Designing a nanobody against an Hpt domain-containing protein

The target is an Hpt domain-containing protein from a Bacteroidota bacterium, possibly a single domain of it. Every structure and outcome here is computed, and nothing has been measured.

Target sequence: MHTNLDYLRKVTESNEDMMKELIVIFKDQSLQLMDQLTGALQNKDWKAIAQLAHKAKSNVAVMGMQEMADELKKLELWAREQKNTEEYGKIIEKYKLVTQEALNELKEYLI

Starting nanobody: EVQLVESGGGVVQPGGSLRLSCVASRIISLISDMAWYRQTPGNQRDWLATIYLPDGDEYADSVKGRFTVSRDNAKNTVYLQMNSLRPEDTALYYCRDDLRDYWGQGTLVTVSS

Structure prediction before any mutation:
């Protein structure tokens, strides 16, 4: 299980409507970021990858996805220095897979 | 509509202190890391500090030990406490929503005798 909603429950005081709103935002942002990261990788736009990885890190961290957030932080830092570019595709594919699994975990909030 | 509003800028003598505020929408306050930047004329905006969700913070070396970022979620507000101010801290100070790249309009800080 990738998600941990403890933070969201705390800050929303377990308000179900607000939690649904935040989870819908997570979904919409995740879909956009996955597409943008894929495109940035294809174009070898390392500056864009750094910016997008930062946004993706923030987005998954709110959902308690700390392992994925740590990998995205690593991607962000590497992309700023254009280091280890051969590893970016692996991290981006993991991000897409883990996030799809997270959205499945959250599907009851998305109905 | 997302709005970020900075306040608390002003004129202060060297060695003085100011506390800047950044009020955000409720949604942004709950889901976004928030950052402080400053800008002098003709230069790029310089990153100063970020406050992370759910916790944590990070500072630029130039302000570490002098500036402190904090958050009050009940007020949807992020603060920048600035101590031991120097003339080179004179700048327009911005808060930024790191998730969606929204910026405030800025608040001016002048450190002068």
């Amino acid at each position: 299980m990738h998600t941990n909603l403890d933070y969201l429950r705390k800050v929303t005081e377990s308000n179900e409507d607000m939690m649904k709103e935040l989870i819908v935002i997570f979904k919409d942002q995740s879909l956009q970021l996955m597409d943008q990261l894929t495109g940035a990788l294809q174009n070898k736009d390392w500056k864009a990858i750094a910016q997008l990885a930062h946004k993706a890190k923030s987005n998954v961290a709110v959902m308690g996805m700390q392992e994925m957030a740590d990998e995205l932080k690593k991607l962000e830092l590497w992309a700023r220095e254009q280091k280890n570019t051969e590893e970016y595709g692996k991290i981006i594919e993991k991000y897409k897979l883990v996030t799809q699994e997270a959205l499945n975990e959250l599907k009851e909030y998305l109905i | 509509e997302v709005q970020l509003v900075e306040s608390g800028g002003g004129v202060v003598q060297p060695g003085g202190s100011l506390r800047l505020s950044c009020v955000a929408s409720r949604i942004i306050s709950l889901i976004s890391d928030m950052a402080w930047y400053r800008q002098t004329p003709g230069n790029q905006r310089d990153w100063l500090a970020t406050i992370y969700l759910p916790d944590g913070d990070e500072y630029a070396d130039s302000v570490k030990g002098r500036f402190t970022v904090s958050r009050d979620n009940a007020k949807n507000t992020v603060y920048l406490q600035m101590n031991s101010l120097r003339p080179e801290d004179t700048a327009l100070y911005y808060c930024r929503d790191d998730l969606r790249d929204y910026w405030g309009q800025g608040t001016l800080v002048t450190v002068s005798s």

Residues are numbered sequentially along each chain, not by an antibody scheme, and all mutations are in the nanobody.

The starting design, our first running best, rests its three binding loops against the target's helices. In CDR1, Ile27 packs against target Glu21 and Leu22. Leu30 lies on target Val11 and Leu22 and makes a backbone hydrogen bond to target Tyr7, while Asp33 hydrogen-bonds to target Ser58. In CDR2, Leu53 and Pro54 lean on target Tyr7. In CDR3, Asp98 packs against and hydrogen-bonds to target His54, and Asp101 forms a salt bridge with target Lys55.

1. Problem: What does asparagine in place of Ser29 do in CDR1? Solution: It is predicted to be neutral, and the running best stands. Serine only grazes target Tyr7, and asparagine finds no lasting partner, so this position seems to contribute little.

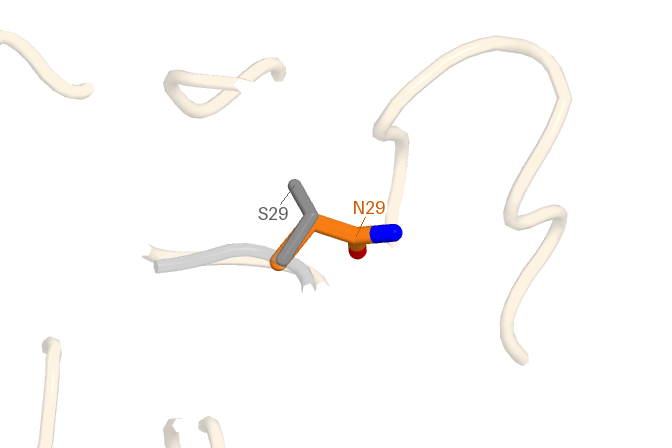
Asparagine (orange) in place of Ser29 (gray), with no target residue (blue in the close-ups) near enough to draw. The close-ups each come from a single predicted structure, whose polar contacts are dashed; the text follows the consensus of the predictions, so the two can differ.

2. Problem: How does a design fare with arginine in place of Tyr52 (CDR2) and aspartate in place of Leu99 (CDR3)? Solution: It is inferior by the score and cannot be placed reliably on the target. Tyr52 only brushes target Lys57, and Leu99 target Gln29 and Lys55. Arginine might repel Lys57, but the two effects cannot be separated.

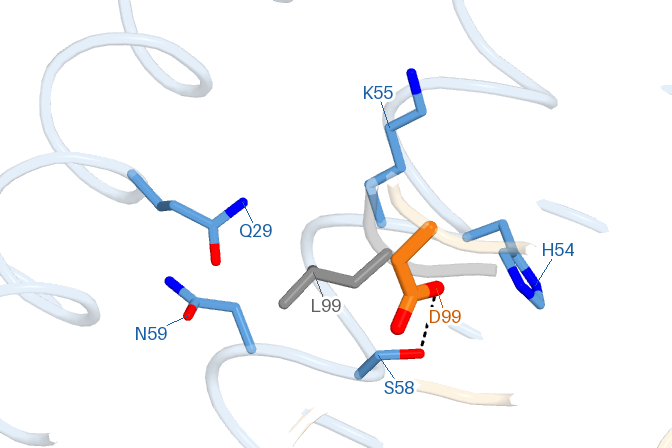
Aspartate in place of Leu99, with target Gln29, His54, Lys55, Ser58 and Asn59.

3. Problem: What follows from valine in place of Asp101 in CDR3? Solution: The modelled interaction gets weaker, and no dependable pose emerges. Uncharged valine cannot reproduce the salt bridge to target Lys55, which suggests that this charge pair helps anchor the loop.

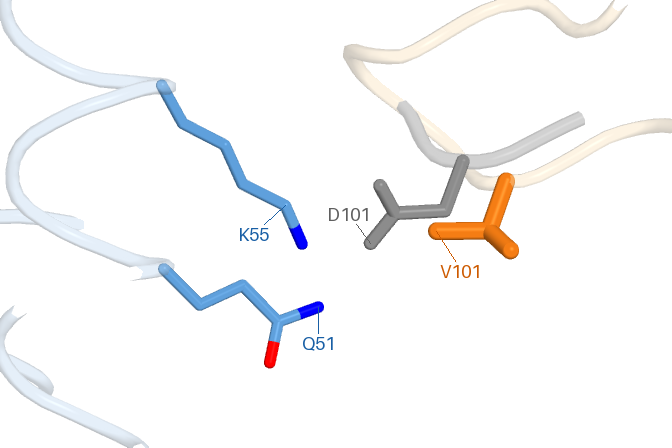
Valine in place of Asp101, with target Gln51 and Lys55.

4. Problem: What about glutamate in place of Ser29 with tryptophan in place of Leu30? Solution: The pair is predicted to be deleterious, leaving the binding position uncertain. Ser29 has little contact to lose, whereas Leu30 sits against target Val11 and Leu22. Tryptophan may be too bulky there, though glutamate could also contribute.

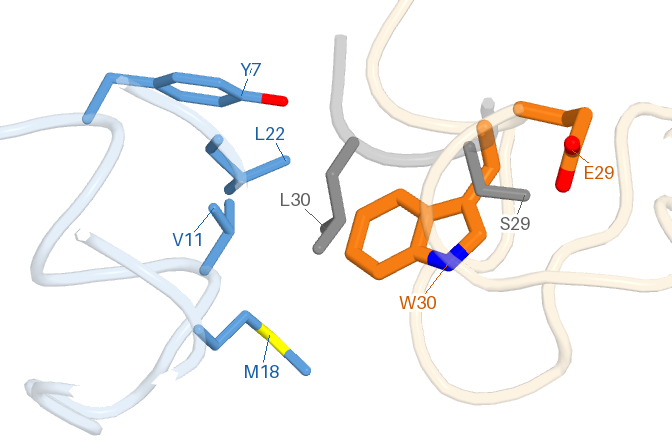
Glutamate in place of Ser29 and tryptophan in place of Leu30, laid onto the earlier design's pose, with target Tyr7, Val11, Met18 and Leu22.

5. Problem: What comes of isoleucine in place of Leu30 and glutamine in place of Leu99? Solution: The modelled interface improves, and both mutations enter the running best. Ile30 keeps leucine's contacts. Where Leu99 hardly touched, Gln99 hydrogen-bonds to target Gln29 and the backbone of target Lys55, and packs against that lysine. Asp33 gains a hydrogen bond to target His54, while Leu53 and Pro54 leave target Tyr7. Glutamine's amide plausibly suits its polar surroundings, but this design alone cannot divide the credit.

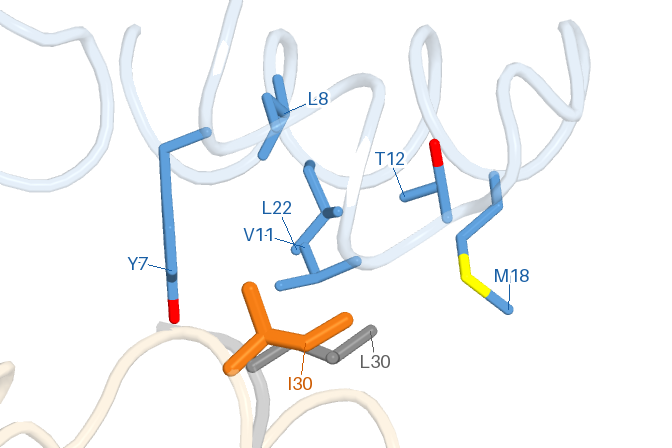
Isoleucine in place of Leu30, with target Tyr7, Val11, Met18 and Leu22.

6. Problem: How does phenylalanine in place of Gln99 compare? Solution: It is inferior by the score. The ring packs against target Gln29 and Asn59 but cannot make glutamine's hydrogen bonds, and packing apparently does not make up for them.

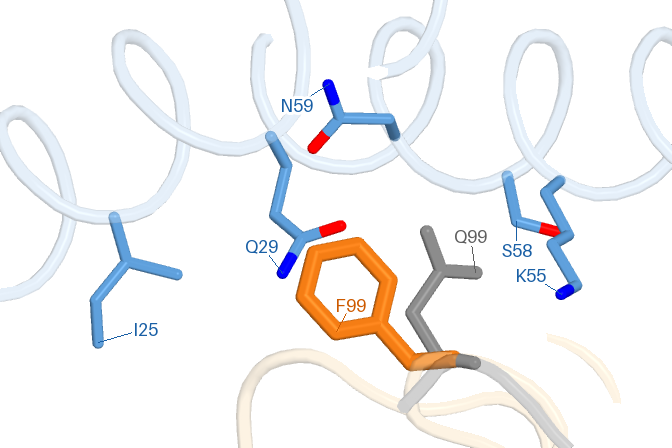
Phenylalanine in place of Gln99, with target Gln29, Lys55 and Asn59.

7. Problem: What happens with aspartate in place of Ile30 and histidine in place of Arg100 (CDR3)? Solution: The modelled interface deteriorates sharply, and no trustworthy pose remains. Arg100 only skims target Ile25 and Gln29, while Ile30 covers the hydrophobic target residues Val11 and Leu22. Burying a charge there is the likelier cause, although histidine is not tested alone.

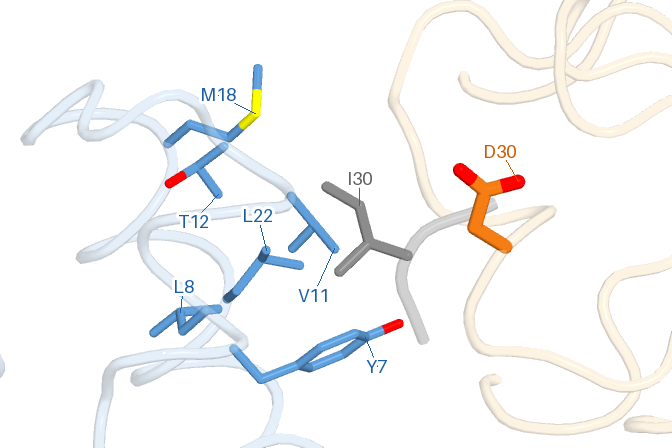
Aspartate in place of Ile30, with target Tyr7, Val11, Met18 and Leu22.

8. Problem: What is the effect of methionine in place of Ile27 and tyrosine in place of Ile30, both in CDR1? Solution: The modelled interaction gets weaker. Met27 keeps isoleucine's packing on target Met18, Glu21 and Leu22, and Tyr30 adds Met18 to its position's contacts. Binder Arg26 trades Met18 for a salt bridge with Glu21, and Gln99 loses its hydrogen bond to target Gln29. These shifts may outweigh the added packing, but neither mutation can be singled out.

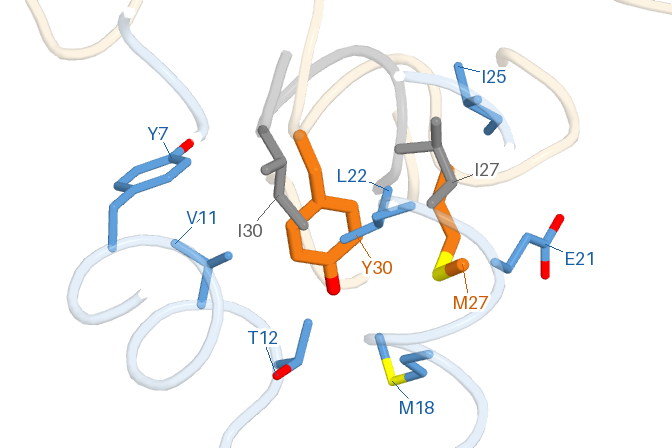
Methionine in place of Ile27 and tyrosine in place of Ile30, with target Tyr7, Val11, Met18, Glu21 and Leu22.

9. Problem: Where do phenylalanine in place of Ile30 and glutamate in place of Asp101 lead? Solution: Together they are predicted to be deleterious. Glu101 keeps the salt bridge to target Lys55, but Phe30 loses target Leu22. Among other shifts, Ile27 leaves target Glu21 and Asp33 loses its bond to target His54. A ring may fit poorly at position 30, though the longer acid could share the blame.

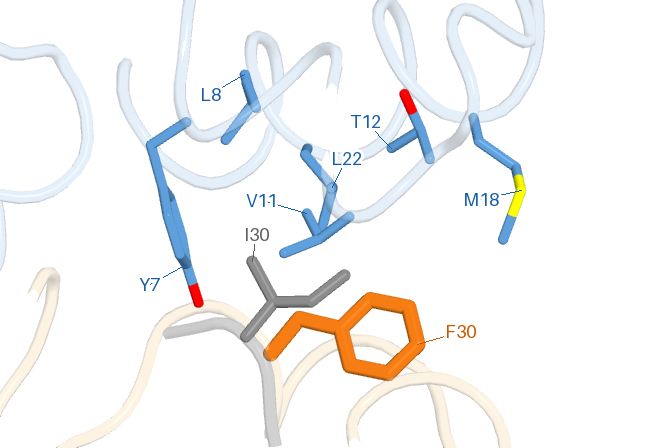
Phenylalanine in place of Ile30, with target Tyr7, Val11, Met18 and Leu22.

10. Problem: What does histidine in place of Gln99 do? Solution: The modelled interface deteriorates. Histidine packs against target Lys55 and Ser58 but makes neither of glutamine's hydrogen bonds. Polarity alone seems insufficient, and the amide's reach and geometry probably matter.

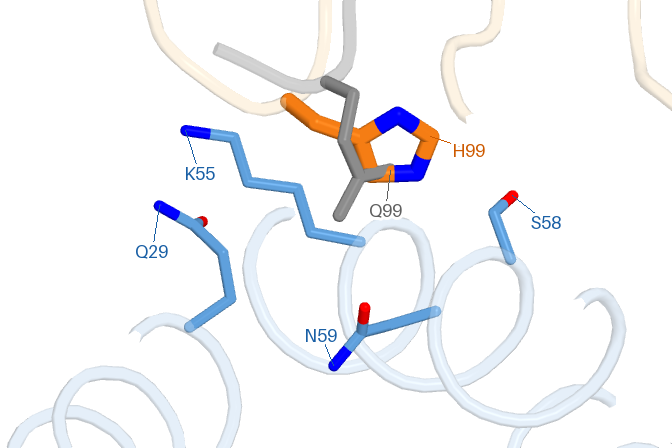
Histidine in place of Gln99, with target Gln29, Lys55, Ser58 and Asn59.

11. Problem: How do lysine in place of Tyr52 and serine in place of Asp98 fare? Solution: This design is inferior by the score. In the running best Tyr52 packs against target His54, whereas lysine holds no contact. Position 98 just brushes target Lys55 either way, and Gln99 loses its bond to target Gln29. Adding a positive charge and removing a negative one may both be unhelpful on this lysine-bearing surface.

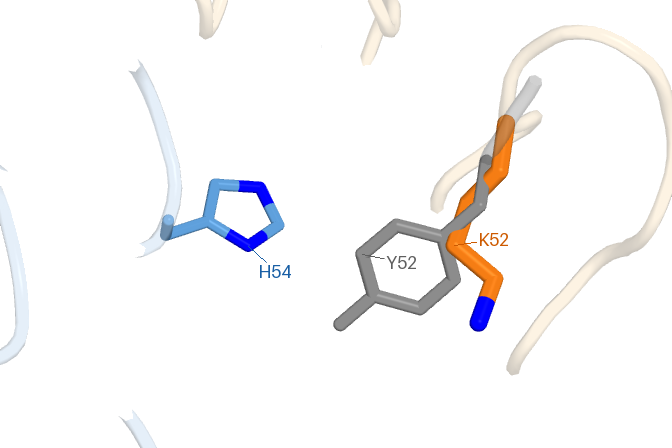
Lysine in place of Tyr52, with target His54.

12. Problem: And aspartate in place of Tyr52? Solution: The score is essentially unchanged, so tyrosine stays. Packing on target His54 gives way to a salt bridge with target Lys57, apparently an even exchange.

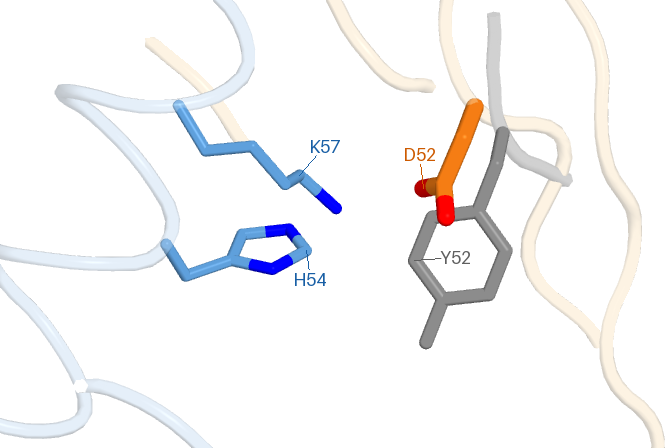
Aspartate in place of Tyr52, with target His54 and Lys57.

13. Problem: What results from tryptophan in place of Asp101? Solution: The modelled interaction gets weaker. Tryptophan packs against target Gln51 and Lys55 but forfeits the salt bridge. As with valine, the missing negative charge is a likely reason.

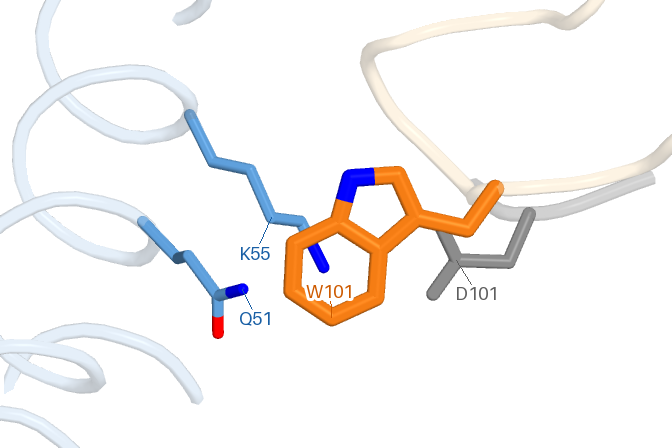
Tryptophan in place of Asp101, with target Gln51 and Lys55.

14. Problem: What does phenylalanine in place of Pro54 do in CDR2? Solution: It is predicted to be beneficial and joins the running best. Proline no longer has a steady contact, whereas phenylalanine reaches target Tyr7, Ala61 and Val62. Ile30 also gains packing on Tyr7. The ring probably helps by covering a hydrophobic patch that proline leaves open.

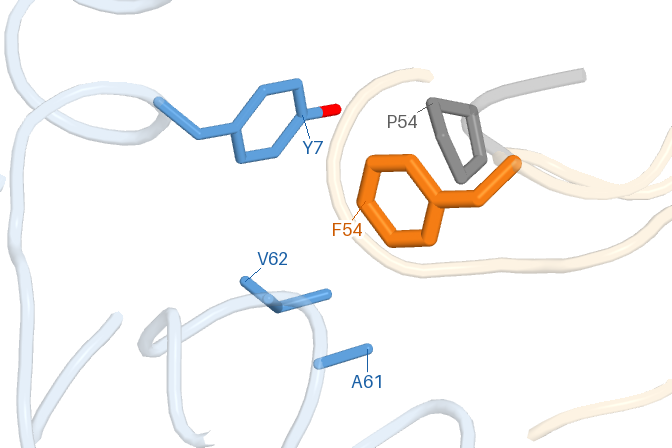
Phenylalanine in place of Pro54, with target Tyr7, Ala61 and Val62.

15. Problem: What about leucine in place of Ile30, restoring the starting residue? Solution: The modelled interface deteriorates. Both make the backbone hydrogen bond to target Tyr7, but isoleucine now packs against target Tyr7, Val11, Met18 and Leu22, and leucine only against Val11. The two are the same size, so the position of the branch seems to decide the fit.

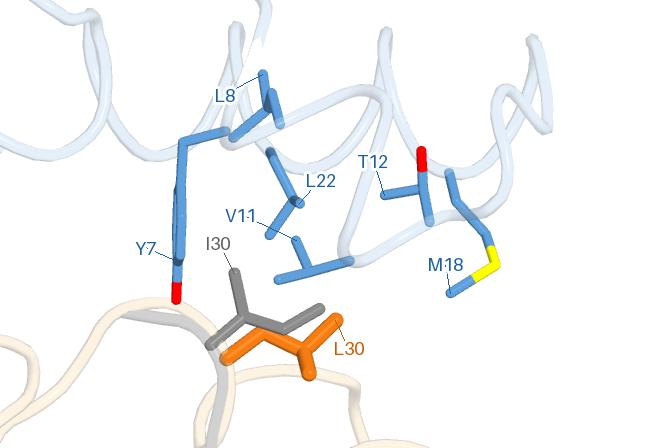
Leucine in place of Ile30, with target Tyr7, Val11, Met18 and Leu22.

16. Problem: How does glycine in place of Asp55 affect the design? Solution: It is predicted to be deleterious. This CDR2 aspartate forms a salt bridge with target Lys57, and glycine keeps no contact. Ile30 also loses its packing on target Tyr7, and Asp33 its bond to target Ser58. The lost charge and a looser loop could both contribute.

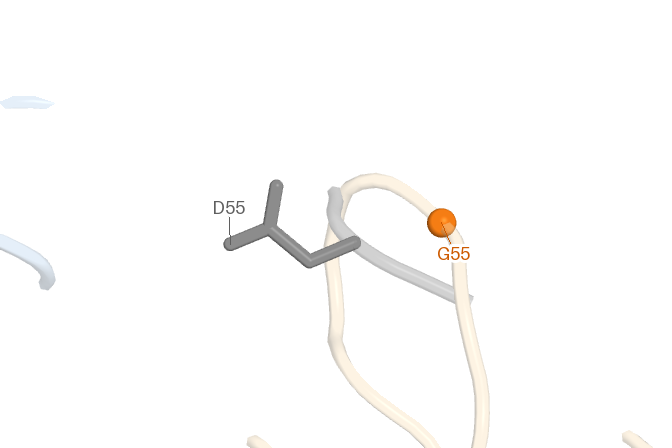
Glycine in place of Asp55, with the old binder laid onto the new pose and no target residue near enough to draw.

17. Problem: What comes of tryptophan in place of Phe54 with phenylalanine in place of Arg100? Solution: The pair is predicted to be neutral, and neither is kept. Trp54 covers the same target Tyr7, Ala61 and Val62, and Phe100 packs against target Gln29 as arginine now does. Asp98 gains a bond to target His54, while Gln99 lets go of target Lys55. Opposing effects may cancel.

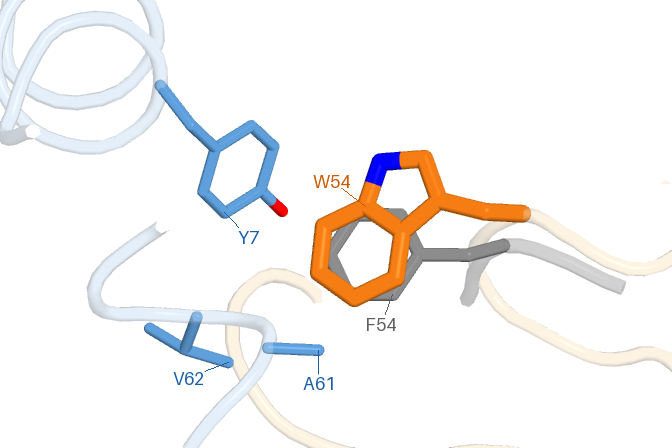
Tryptophan in place of Phe54, with target Tyr7, Ala61 and Val62.

18. Problem: What does leucine in place of Arg100 do? Solution: The design is superior by the score and becomes the running best. Leucine packs against target Gln29, as arginine does. Gln99 gains a backbone hydrogen bond to that residue while losing its packing on target Lys55, and binder Glu58 forms a salt bridge with target Arg80. Leucine's own contact does not explain the gain, which may come from how the loop settles.

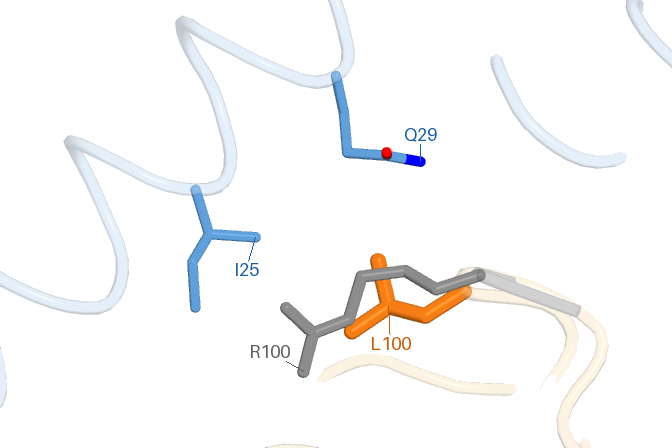
Leucine in place of Arg100, with target Ile25 and Gln29.

19. Problem: What follows from tyrosine in place of Ser29? Solution: The score stays about level, and serine is retained. Serine barely reaches target Tyr7, tyrosine finds no stable contact, and Ile30 loses its packing on Tyr7. Position 29 again looks peripheral.

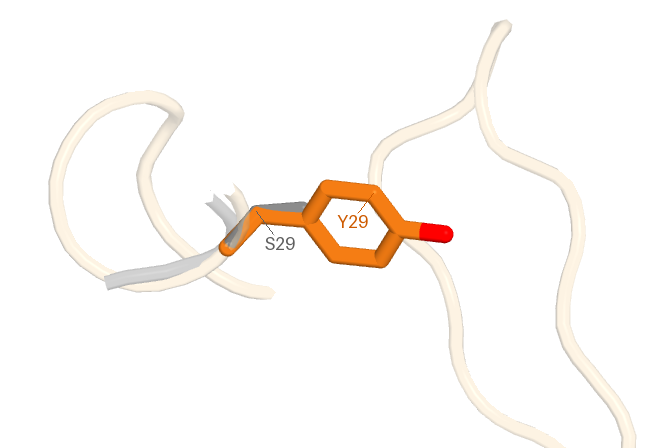
Tyrosine in place of Ser29, with no target residue near enough to draw.

The best design overall is design 18, which carries Ile30, Phe54, Gln99 and Leu100. It is far superior to the start by the score, and its interface is predicted with confidence.

Final nanobody: EVQLVESGGGVVQPGGSLRLSCVASRIISIISDMAWYRQTPGNQRDWLATIYLFDGDEYADSVKGRFTVSRDNAKNTVYLQMNSLRPEDTALYYCRDDQLDYWGQGTLVTVSS

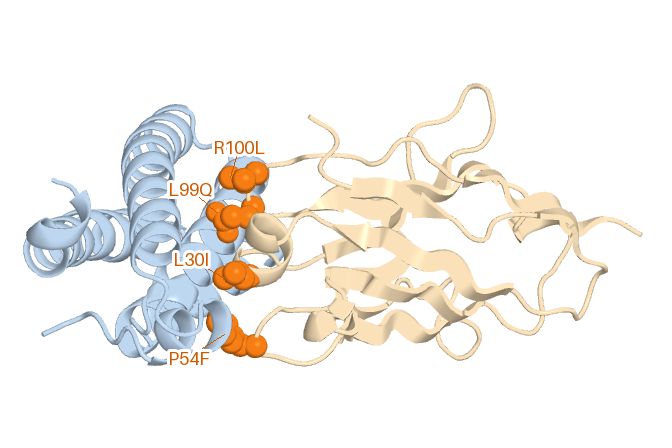
The final complex, with the target pale blue, the nanobody pale orange and the side chains that differ from the start as orange spheres.

The predictions favor a binder that covers this target's hydrophobic patches and matches its polar groups. Isoleucine at binder position 30 fits target Tyr7, Val11, Met18 and Leu22, with Ile27 alongside, and an aromatic ring at 54 covers target Tyr7, Ala61 and Val62. Glutamine at 99 hydrogen-bonds to target Gln29 and the backbone of target Lys55, and leucine outdoes arginine at 100. Aspartates at 101 and 55 are favored near target Lys55 and Lys57, while Asp33 bonds to target His54 and Ser58.

The predictions argue against leucine at 30, rings at 99 and uncharged replacements at 55 or 101. Rings or aspartate at 30 and positive charges at 52 also look unfavorable, though they appear only alongside other mutations. Position 29 shows little preference between serine, asparagine and tyrosine.